# Mutating a minibinder against a Fibrobacter DUF3791 protein

The target was a DUF3791 domain-containing protein from an unclassified Fibrobacter.

Target sequence: MCTAKELEFSVFVIHKLASAWGKTPAEVYAVLNDTKILDDYLIPCYDTLHTMGSEAVTAELTDFARERGVAV

Starting binder sequence: MEKFKEMLESFLEYLKKYDPDSYEKVKELAEEFLENIEDKSEEEIKEIFAEIYENISDRAKILFLLYVVDYFNSL

Predicted starting complex, target first:
Amino acid sequence: MCTAKELEFSVFVIHKLASAWGKTPAEVYAVLNDTKILDDYLIPCYDTLHTMGSEAVTAELTDFARERGVAV
Amino acid sequence: MEKFKEMLESFLEYLKKYDPDSYEKVKELAEEFLENIEDKSEEEIKEIFAEIYENISDRAKILFLLYVVDYFNSL
Repeated sequence: MCTAKELEFSVFVIHKLASAWGKTPAEVYAVLNDTKILDDYLIPCYDTLHTMGSEAVTAELTDFARERGVAV
Repeated sequence: MEKFKEMLESFLEYLKKYDPDSYEKVKELAEEFLENIEDKSEEEIKEIFAEIYENISDRAKILFLLYVVDYFNSL
């Protein structure tokens, strides 16, 4: 389903979130997985997200996590 | 080498919990690797990682890549 570029983008974004949230990348993955943001947004919306700046993607994903109850 | 083993064990534990279908596909390969890691050449290790990678779901591939990158950044 996913291309190598789509997987690499998801890894890149997770590392950006790790820096922003003060968590390890594995902890960020767990948050995105548990909240379904990984499956519902990060993976399927590659076409839109990869055109955005990393700061904008980070801010949007942080907002999603907060809407789903994560203290970030 | 011990860090490789710890990384793979941690990845497999997470995979078993969050993607059991992928876990079932690769568990025997990973267990064989862990039992024989000292006997493996660098090229054999790369081949085993590639086989694991190709047999897991896309979401599991993201996790695997995170563990690999974290390992290399910890050197």

All structures and effects on binding described here were computed, and none was measured.

## Design 1: Y18Q, R59K, L66V

In the starting binder, Tyr18 of helix 1 grazed the target's Asn33 and Asp34. On helix 4, Arg59 hydrogen-bonded to target Asn33 and, through a backbone bond, to Tyr29, and formed a salt bridge with Asp39. Binder Leu66 rested on target Val11, Ile14 and Tyr29.

The combination was predicted to be advantageous and became the parent for the next design. Gln18 hydrogen-bonded to target Asn33, while Lys59 kept the arginine's bonds and also packed against Leu38, Asp39 and Ile43. Val66 settled on target Ile14 and Pro25, and binder Asp70 gained a hydrogen bond to target His15. The added polar bonds may have helped, but no mutation could be credited individually.

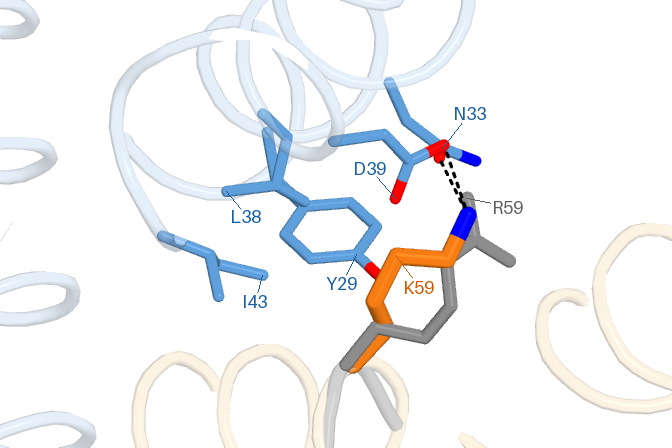
R59K beside target Tyr29, Asn33, Leu38, Asp39 and Ile43, with the old side chain gray, the new one orange and target residues blue. Dashes in these pictures mark polar contacts in a single prediction; the text counts only contacts that most of the models share.

## Design 2: Y14S, Y53M, V66Y

The parent's Tyr14 lay against target Tyr29 and Ala30, its Tyr53 on helix 3 brushed Leu7, and its Val66 met Ile14 and Pro25.

This set was computed to be unfavorable and was dropped. Ser14 made no lasting contact, and Met53 remained marginal. Tyr66 reached widely, hydrogen-bonding to target Val11 and His15, but binder Ile62 lost target Leu7 and binder Val69 lost His15. The ring may have displaced its neighbors, or the loss of Tyr14 may have outweighed the new bonds.

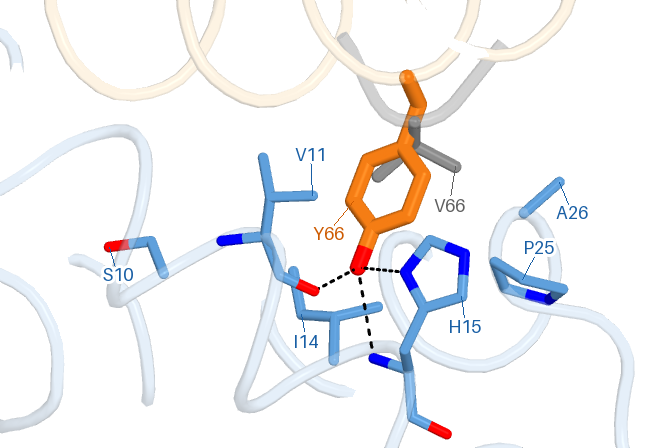
V66Y with target Val11, Ile14, His15 and Pro25.

## Design 3: L63F, V66Q

Both mutations lay on helix 4, where Leu63 leaned on target Tyr29 and Val66 on Ile14 and Pro25.

The pair was predicted to be severely damaging, and no reliable binding arrangement emerged. A bulky ring at 63 or a polar amide facing nonpolar target residues could each have been responsible.

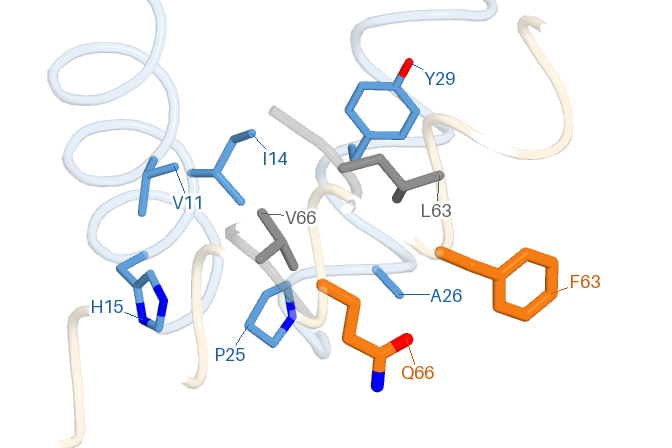
V66Q and L63F near target Ile14, Pro25 and Tyr29.

## Design 4: K5R, V68I

Neither Lys5 on the binder's helix 1 nor Val68 on helix 4 had a persistent contact with the target.

These conservative mutations were predicted to be beneficial, and both passed into the new parent. Arg5 and Ile68 also stayed clear of the target, so contacts did not explain the gain.

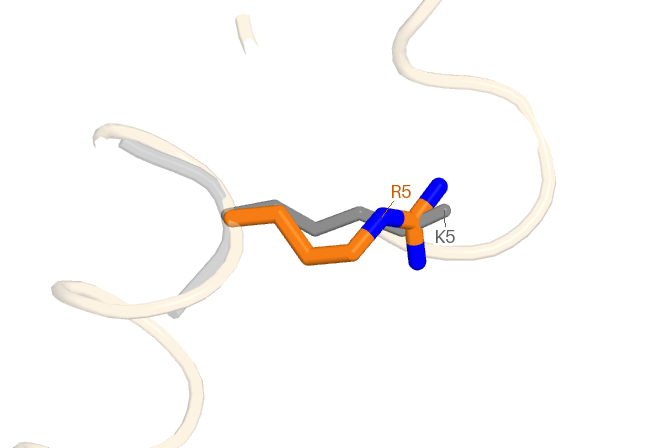
K5R, with no target residue near enough to be drawn.

## Design 5: D58F, K59I, L63M

Binder Asp58 lay against the target's N-terminal Met1 and Cys2, hydrogen-bonding to the Cys2 backbone. Lys59 bonded to target Tyr29, Asn33 and Asp39, and Leu63 touched Tyr29.

The result was computed to be highly unfavorable, leaving the binder's placement uncertain. Phenylalanine and isoleucine side chains can form neither hydrogen bonds nor salt bridges, a plausible cause, although Met63 may have contributed.

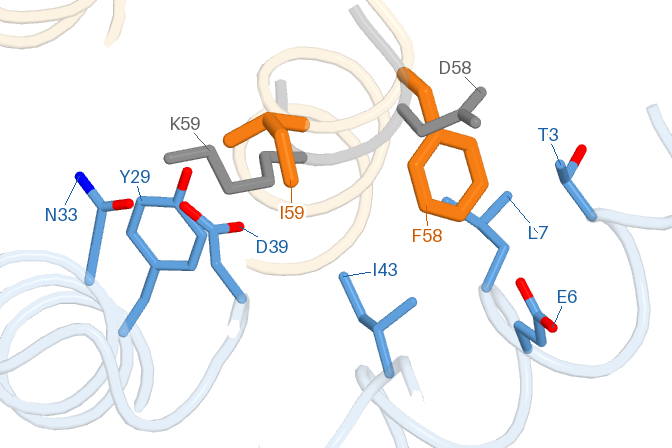
K59I and D58F near target Leu7, Tyr29, Asn33 and Asp39.

## Design 6: L63V

Here only binder Leu63, whose partner was target Tyr29, was replaced.

Small as it was, the mutation was predicted to be strongly deleterious. Val63 still touched Tyr29, but binder Lys59 lost its backbone hydrogen bond to that residue, while binder Tyr14 gained a bond to it. The shorter, β-branched side chain probably altered how the tyrosine was seated.

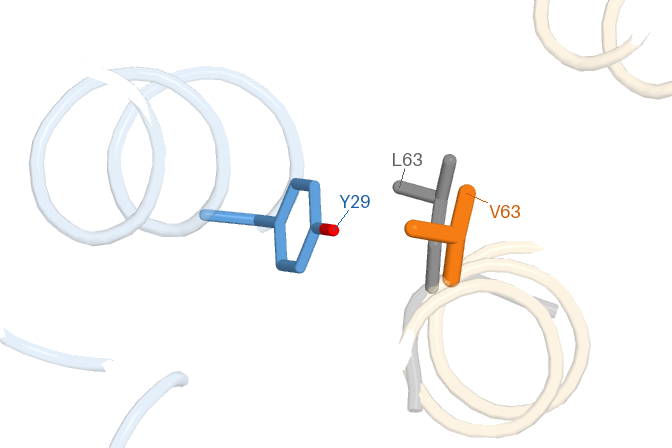
L63V next to target Tyr29.

## Design 7: V69A

Val69, toward the end of the binder's helix 4, packed against target His15.

Trimming it was predicted to be damaging, and the parent was retained. Ala69 scarcely reached His15, and binder Asp70 lost its hydrogen bond to the same histidine. Valine's bulk may have held the ring in position for that bond.

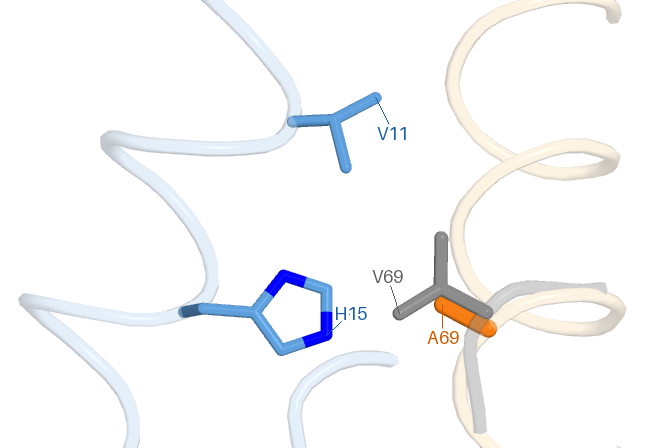
V69A with target Val11 and His15.

## Design 8: Y14W, D58E

Binder Tyr14 covered target Ala30, while Asp58 contacted Met1 and bonded to the backbone of Cys2.

Enlarging both was computed to be unfavorable. Trp14 lay on target Tyr29 instead, and Glu58 touched Cys2 without the hydrogen bond or the Met1 contact. Glutamate may have been too long to make the bond, though its effect was not separated from the tryptophan's.

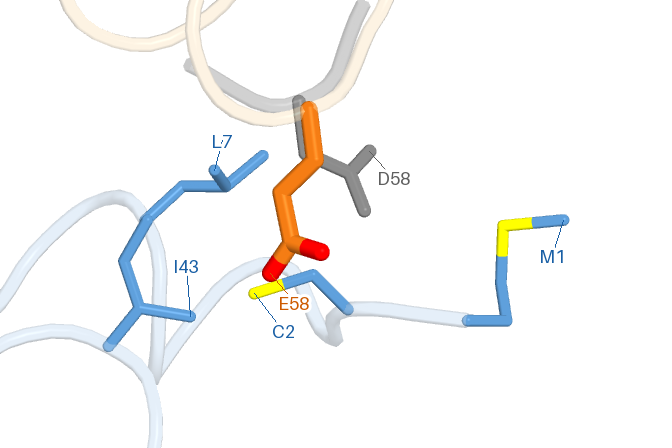
D58E with target Met1, Cys2, Leu7 and Ile43.

## Design 9: K59R, I62F, L65N

In the parent, Lys59 paired with target Asp39, Ile62 nestled among Leu7, Ser10, Tyr29 and Ile43, and Leu65 rested on Val11.

The three mutations were predicted to be very damaging, and the complex could not be modelled with confidence. Arg59 had formed the salt bridge in the starting binder, so crowding by Phe62 or lost hydrophobic contact at Asn65 seemed likelier causes.

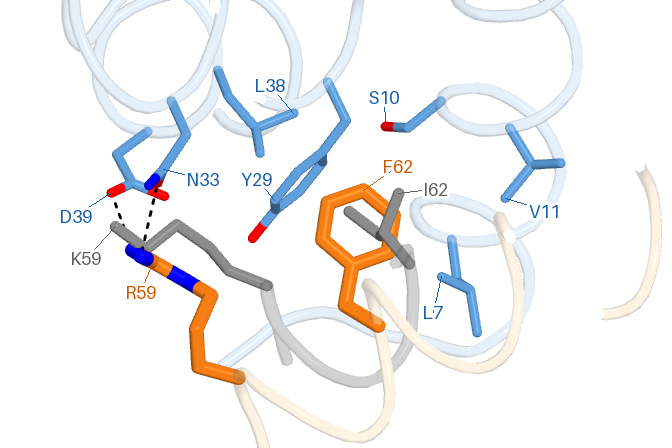
I62F and K59R among target Leu7, Ser10, Tyr29, Asn33 and Asp39.

## Design 10: I62K

This mutation put lysine in place of binder Ile62, in the largely nonpolar pocket of target Leu7, Ser10, Tyr29 and Ile43.

Alone, it was predicted to be severely deleterious, with no trustworthy docking. Burying a charge among those side chains was probably too costly.

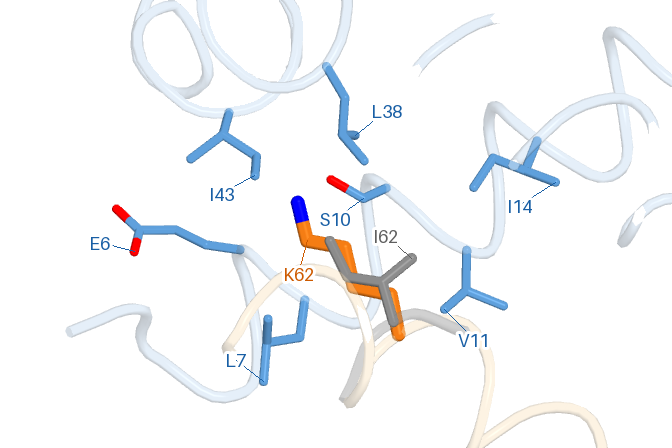
I62K laid onto the parent's pose, with target Leu7, Ser10, Val11, Ile14 and Ile43.

## Design 11: D58R, K59Y, K61R

Binder Asp58 held the target's N-terminus, Lys59 engaged its Asn33 and Asp39, and Lys61 lay along its Leu7.

The computed effect was highly unfavorable, and no convincing complex formed. Tyr59 could not supply the salt bridge, and Arg58 reversed the charge beside the N-terminus. Either seemed more disruptive than the conservative Arg61, but none was tested alone.

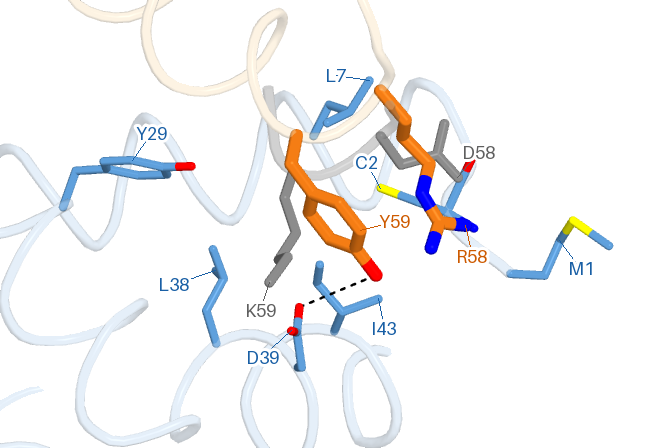
K59Y and D58R near target Met1, Cys2, Tyr29 and Asp39.

## Design 12: D58L, L63W

The parent's Asp58 contacted target Met1 and Cys2, and its Leu63 contacted Tyr29.

Together the mutations were predicted to be strongly damaging. Leu58 moved to target Leu7, and Trp63 stayed on Tyr29. Binder Lys59, Val66 and Val69 lost their packing against target Asp39, Val11 and His15, respectively, suggesting that helix 4 had shifted, perhaps to accommodate the indole.

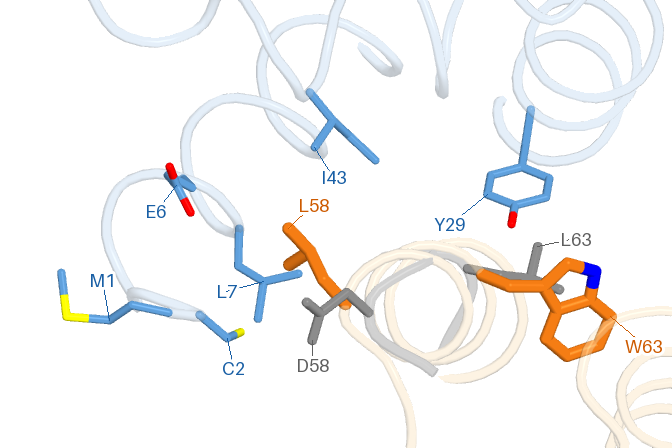
D58L and L63W with target Met1, Cys2, Leu7 and Tyr29.

## Design 13: K59D, Y67W

Binder Lys59 formed the salt bridge to target Asp39, and Tyr67 sat against Ala26.

This design was computed to be very unfavorable and had no dependable bound orientation. Asp59 would have faced another carboxylate, making repulsion the likely reason, although a role for Trp67 was not excluded.

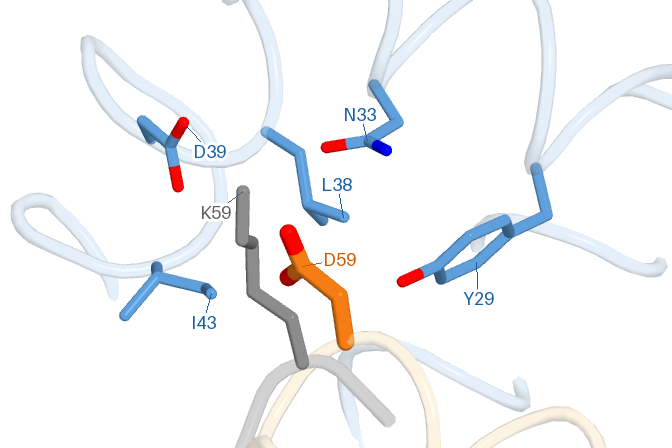
K59D laid onto the parent's pose, with target Tyr29, Asn33 and Asp39.

## Design 14: Y14I, I62L

Binder Tyr14 touched target Ala30, and Ile62 filled the pocket between Leu7, Ser10, Tyr29 and Ile43.

The pair was predicted to be deleterious. Ile14 lost steady contact with the target. Leu62 kept target Ser10 and Tyr29 but traded Leu7 and Ile43 for Val11, Ile14 and Leu38. The pocket apparently accommodated leucine, and the cost could have come from its altered fit or from losing Tyr14.

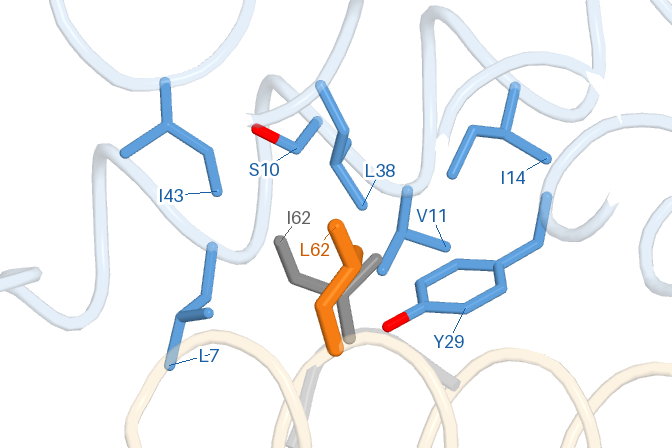
I62L among target Leu7, Ser10, Val11, Ile14, Tyr29, Leu38 and Ile43.

## Design 15: L65F, Y67D

On helix 4, Leu65 met target Val11 and Tyr67 met Ala26.

Replacing them was computed to be unfavorable. Phe65 turned to target Leu7, and Asp67 only skimmed Ala26. Binder Lys61 lost Leu7, Val69 lost His15, and Asp58 lost its bond to Cys2. New contacts, including one from binder Gln18 to target Asp34, apparently did not compensate.

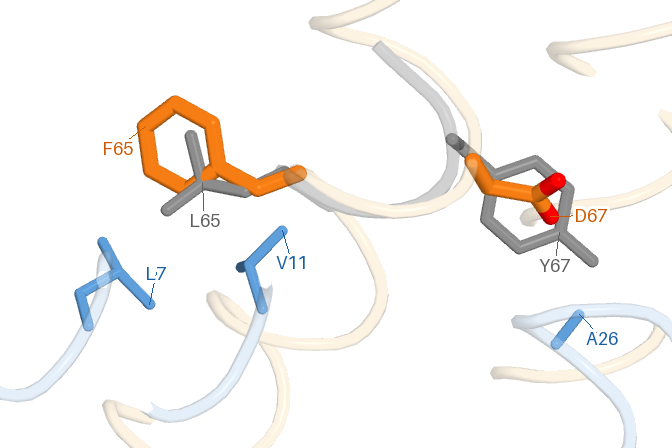
L65F and Y67D with target Leu7, Val11 and Ala26.

## Design 16: D58E, I62T

Binder Asp58 bonded to the target's Cys2 backbone, and Ile62 occupied the pocket beside target Leu7 and Tyr29.

Predicted to be severely damaging, this combination yielded no credible binding mode. Glu58 had allowed docking in design 8, so suspicion fell mainly on Thr62, which was smaller and more polar than isoleucine.

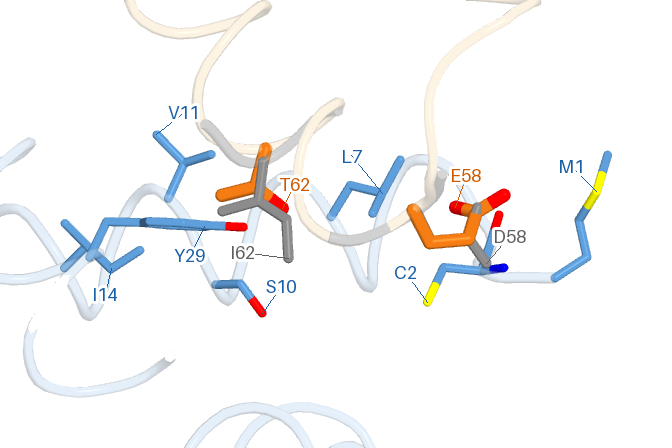
I62T and D58E laid onto the parent's pose, with target Met1, Cys2, Leu7, Ser10 and Tyr29.

## Design 17: D58L

Binder Asp58, the partner of target Met1 and Cys2, was now mutated alone.

The mutation was predicted to be deleterious. Leu58 again packed against target Leu7, which apparently could not replace the backbone hydrogen bond. The loss was milder than in design 12, implying that Trp63 had added to the damage there.

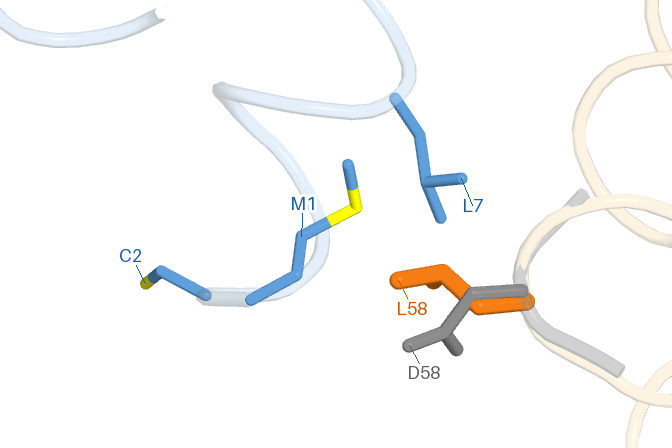
D58L with target Met1, Cys2 and Leu7.

## Design 18: F72L

Phe72, near the C-terminal end of the binder's helix 4, made no sustained contact with the target.

Its replacement was predicted to be highly advantageous and was kept. Leu72 did not engage the target either, but binder Gln18 gained a hydrogen bond to target Asp34, and binder Leu63 reached Ala26. Repacking within the binder may have improved the fit, although the contacts did not establish a mechanism.

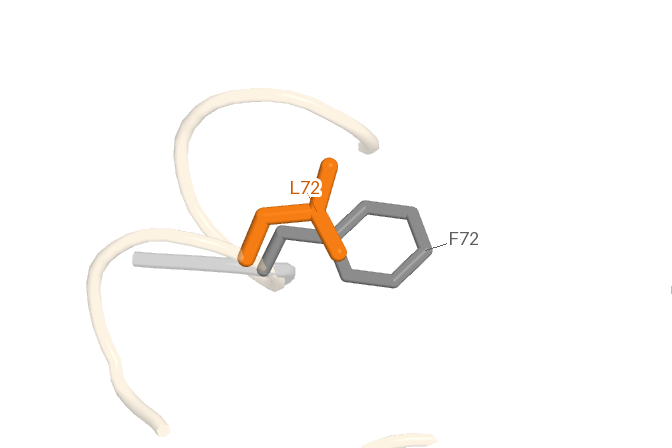
F72L, with no target residue near enough to be drawn.

## What the predictions favored

Design 18 was the best overall, carrying K5R, Y18Q, R59K, L66V, V68I and F72L. Its interface was modelled with confidence and was computed to be far more favorable than the starting one.

Final binder sequence: MEKFREMLESFLEYLKKQDPDSYEKVKELAEEFLENIEDKSEEEIKEIFAEIYENISDKAKILFLVYIVDYLNSL

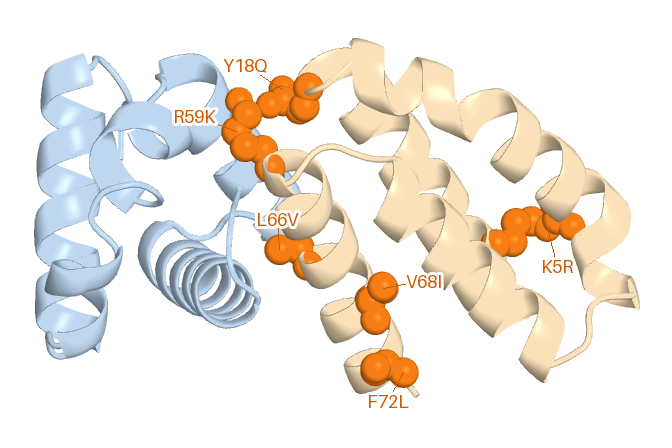
The final complex, with the target pale blue, the binder pale orange and the side chains that differ from the start as orange spheres.

The predictions favored a closely fitted aliphatic face on the binder's helix 4. Ile62 filled the pocket of target Leu7, Ser10, Tyr29 and Ile43, and Leu63 met Tyr29 and Ala26. Leu65 and Val66 covered target Val11, with Val66 extending to Ile14 and Pro25, and Val69 supported His15.

Polar residues framed this face: a short aspartate at 58 for the target's Cys2 backbone, a positive side chain at 59 for Asn33 and Asp39, and Asp70 for His15. From helix 1, Gln18 bonded to target Asn33 and Asp34, while Tyr14 covered Ala26, Glu27 and Ala30. Modest mutations away from the interface also brought predicted gains.

Single mutations argued against a charge at binder position 62, smaller side chains at 63 and 69, and leucine at 58. With less certainty, combined mutations argued against aromatic rings at 62, 63, 65 and 66, polar replacements along the aliphatic face, and the loss of either Tyr14 or the positive charge at 59.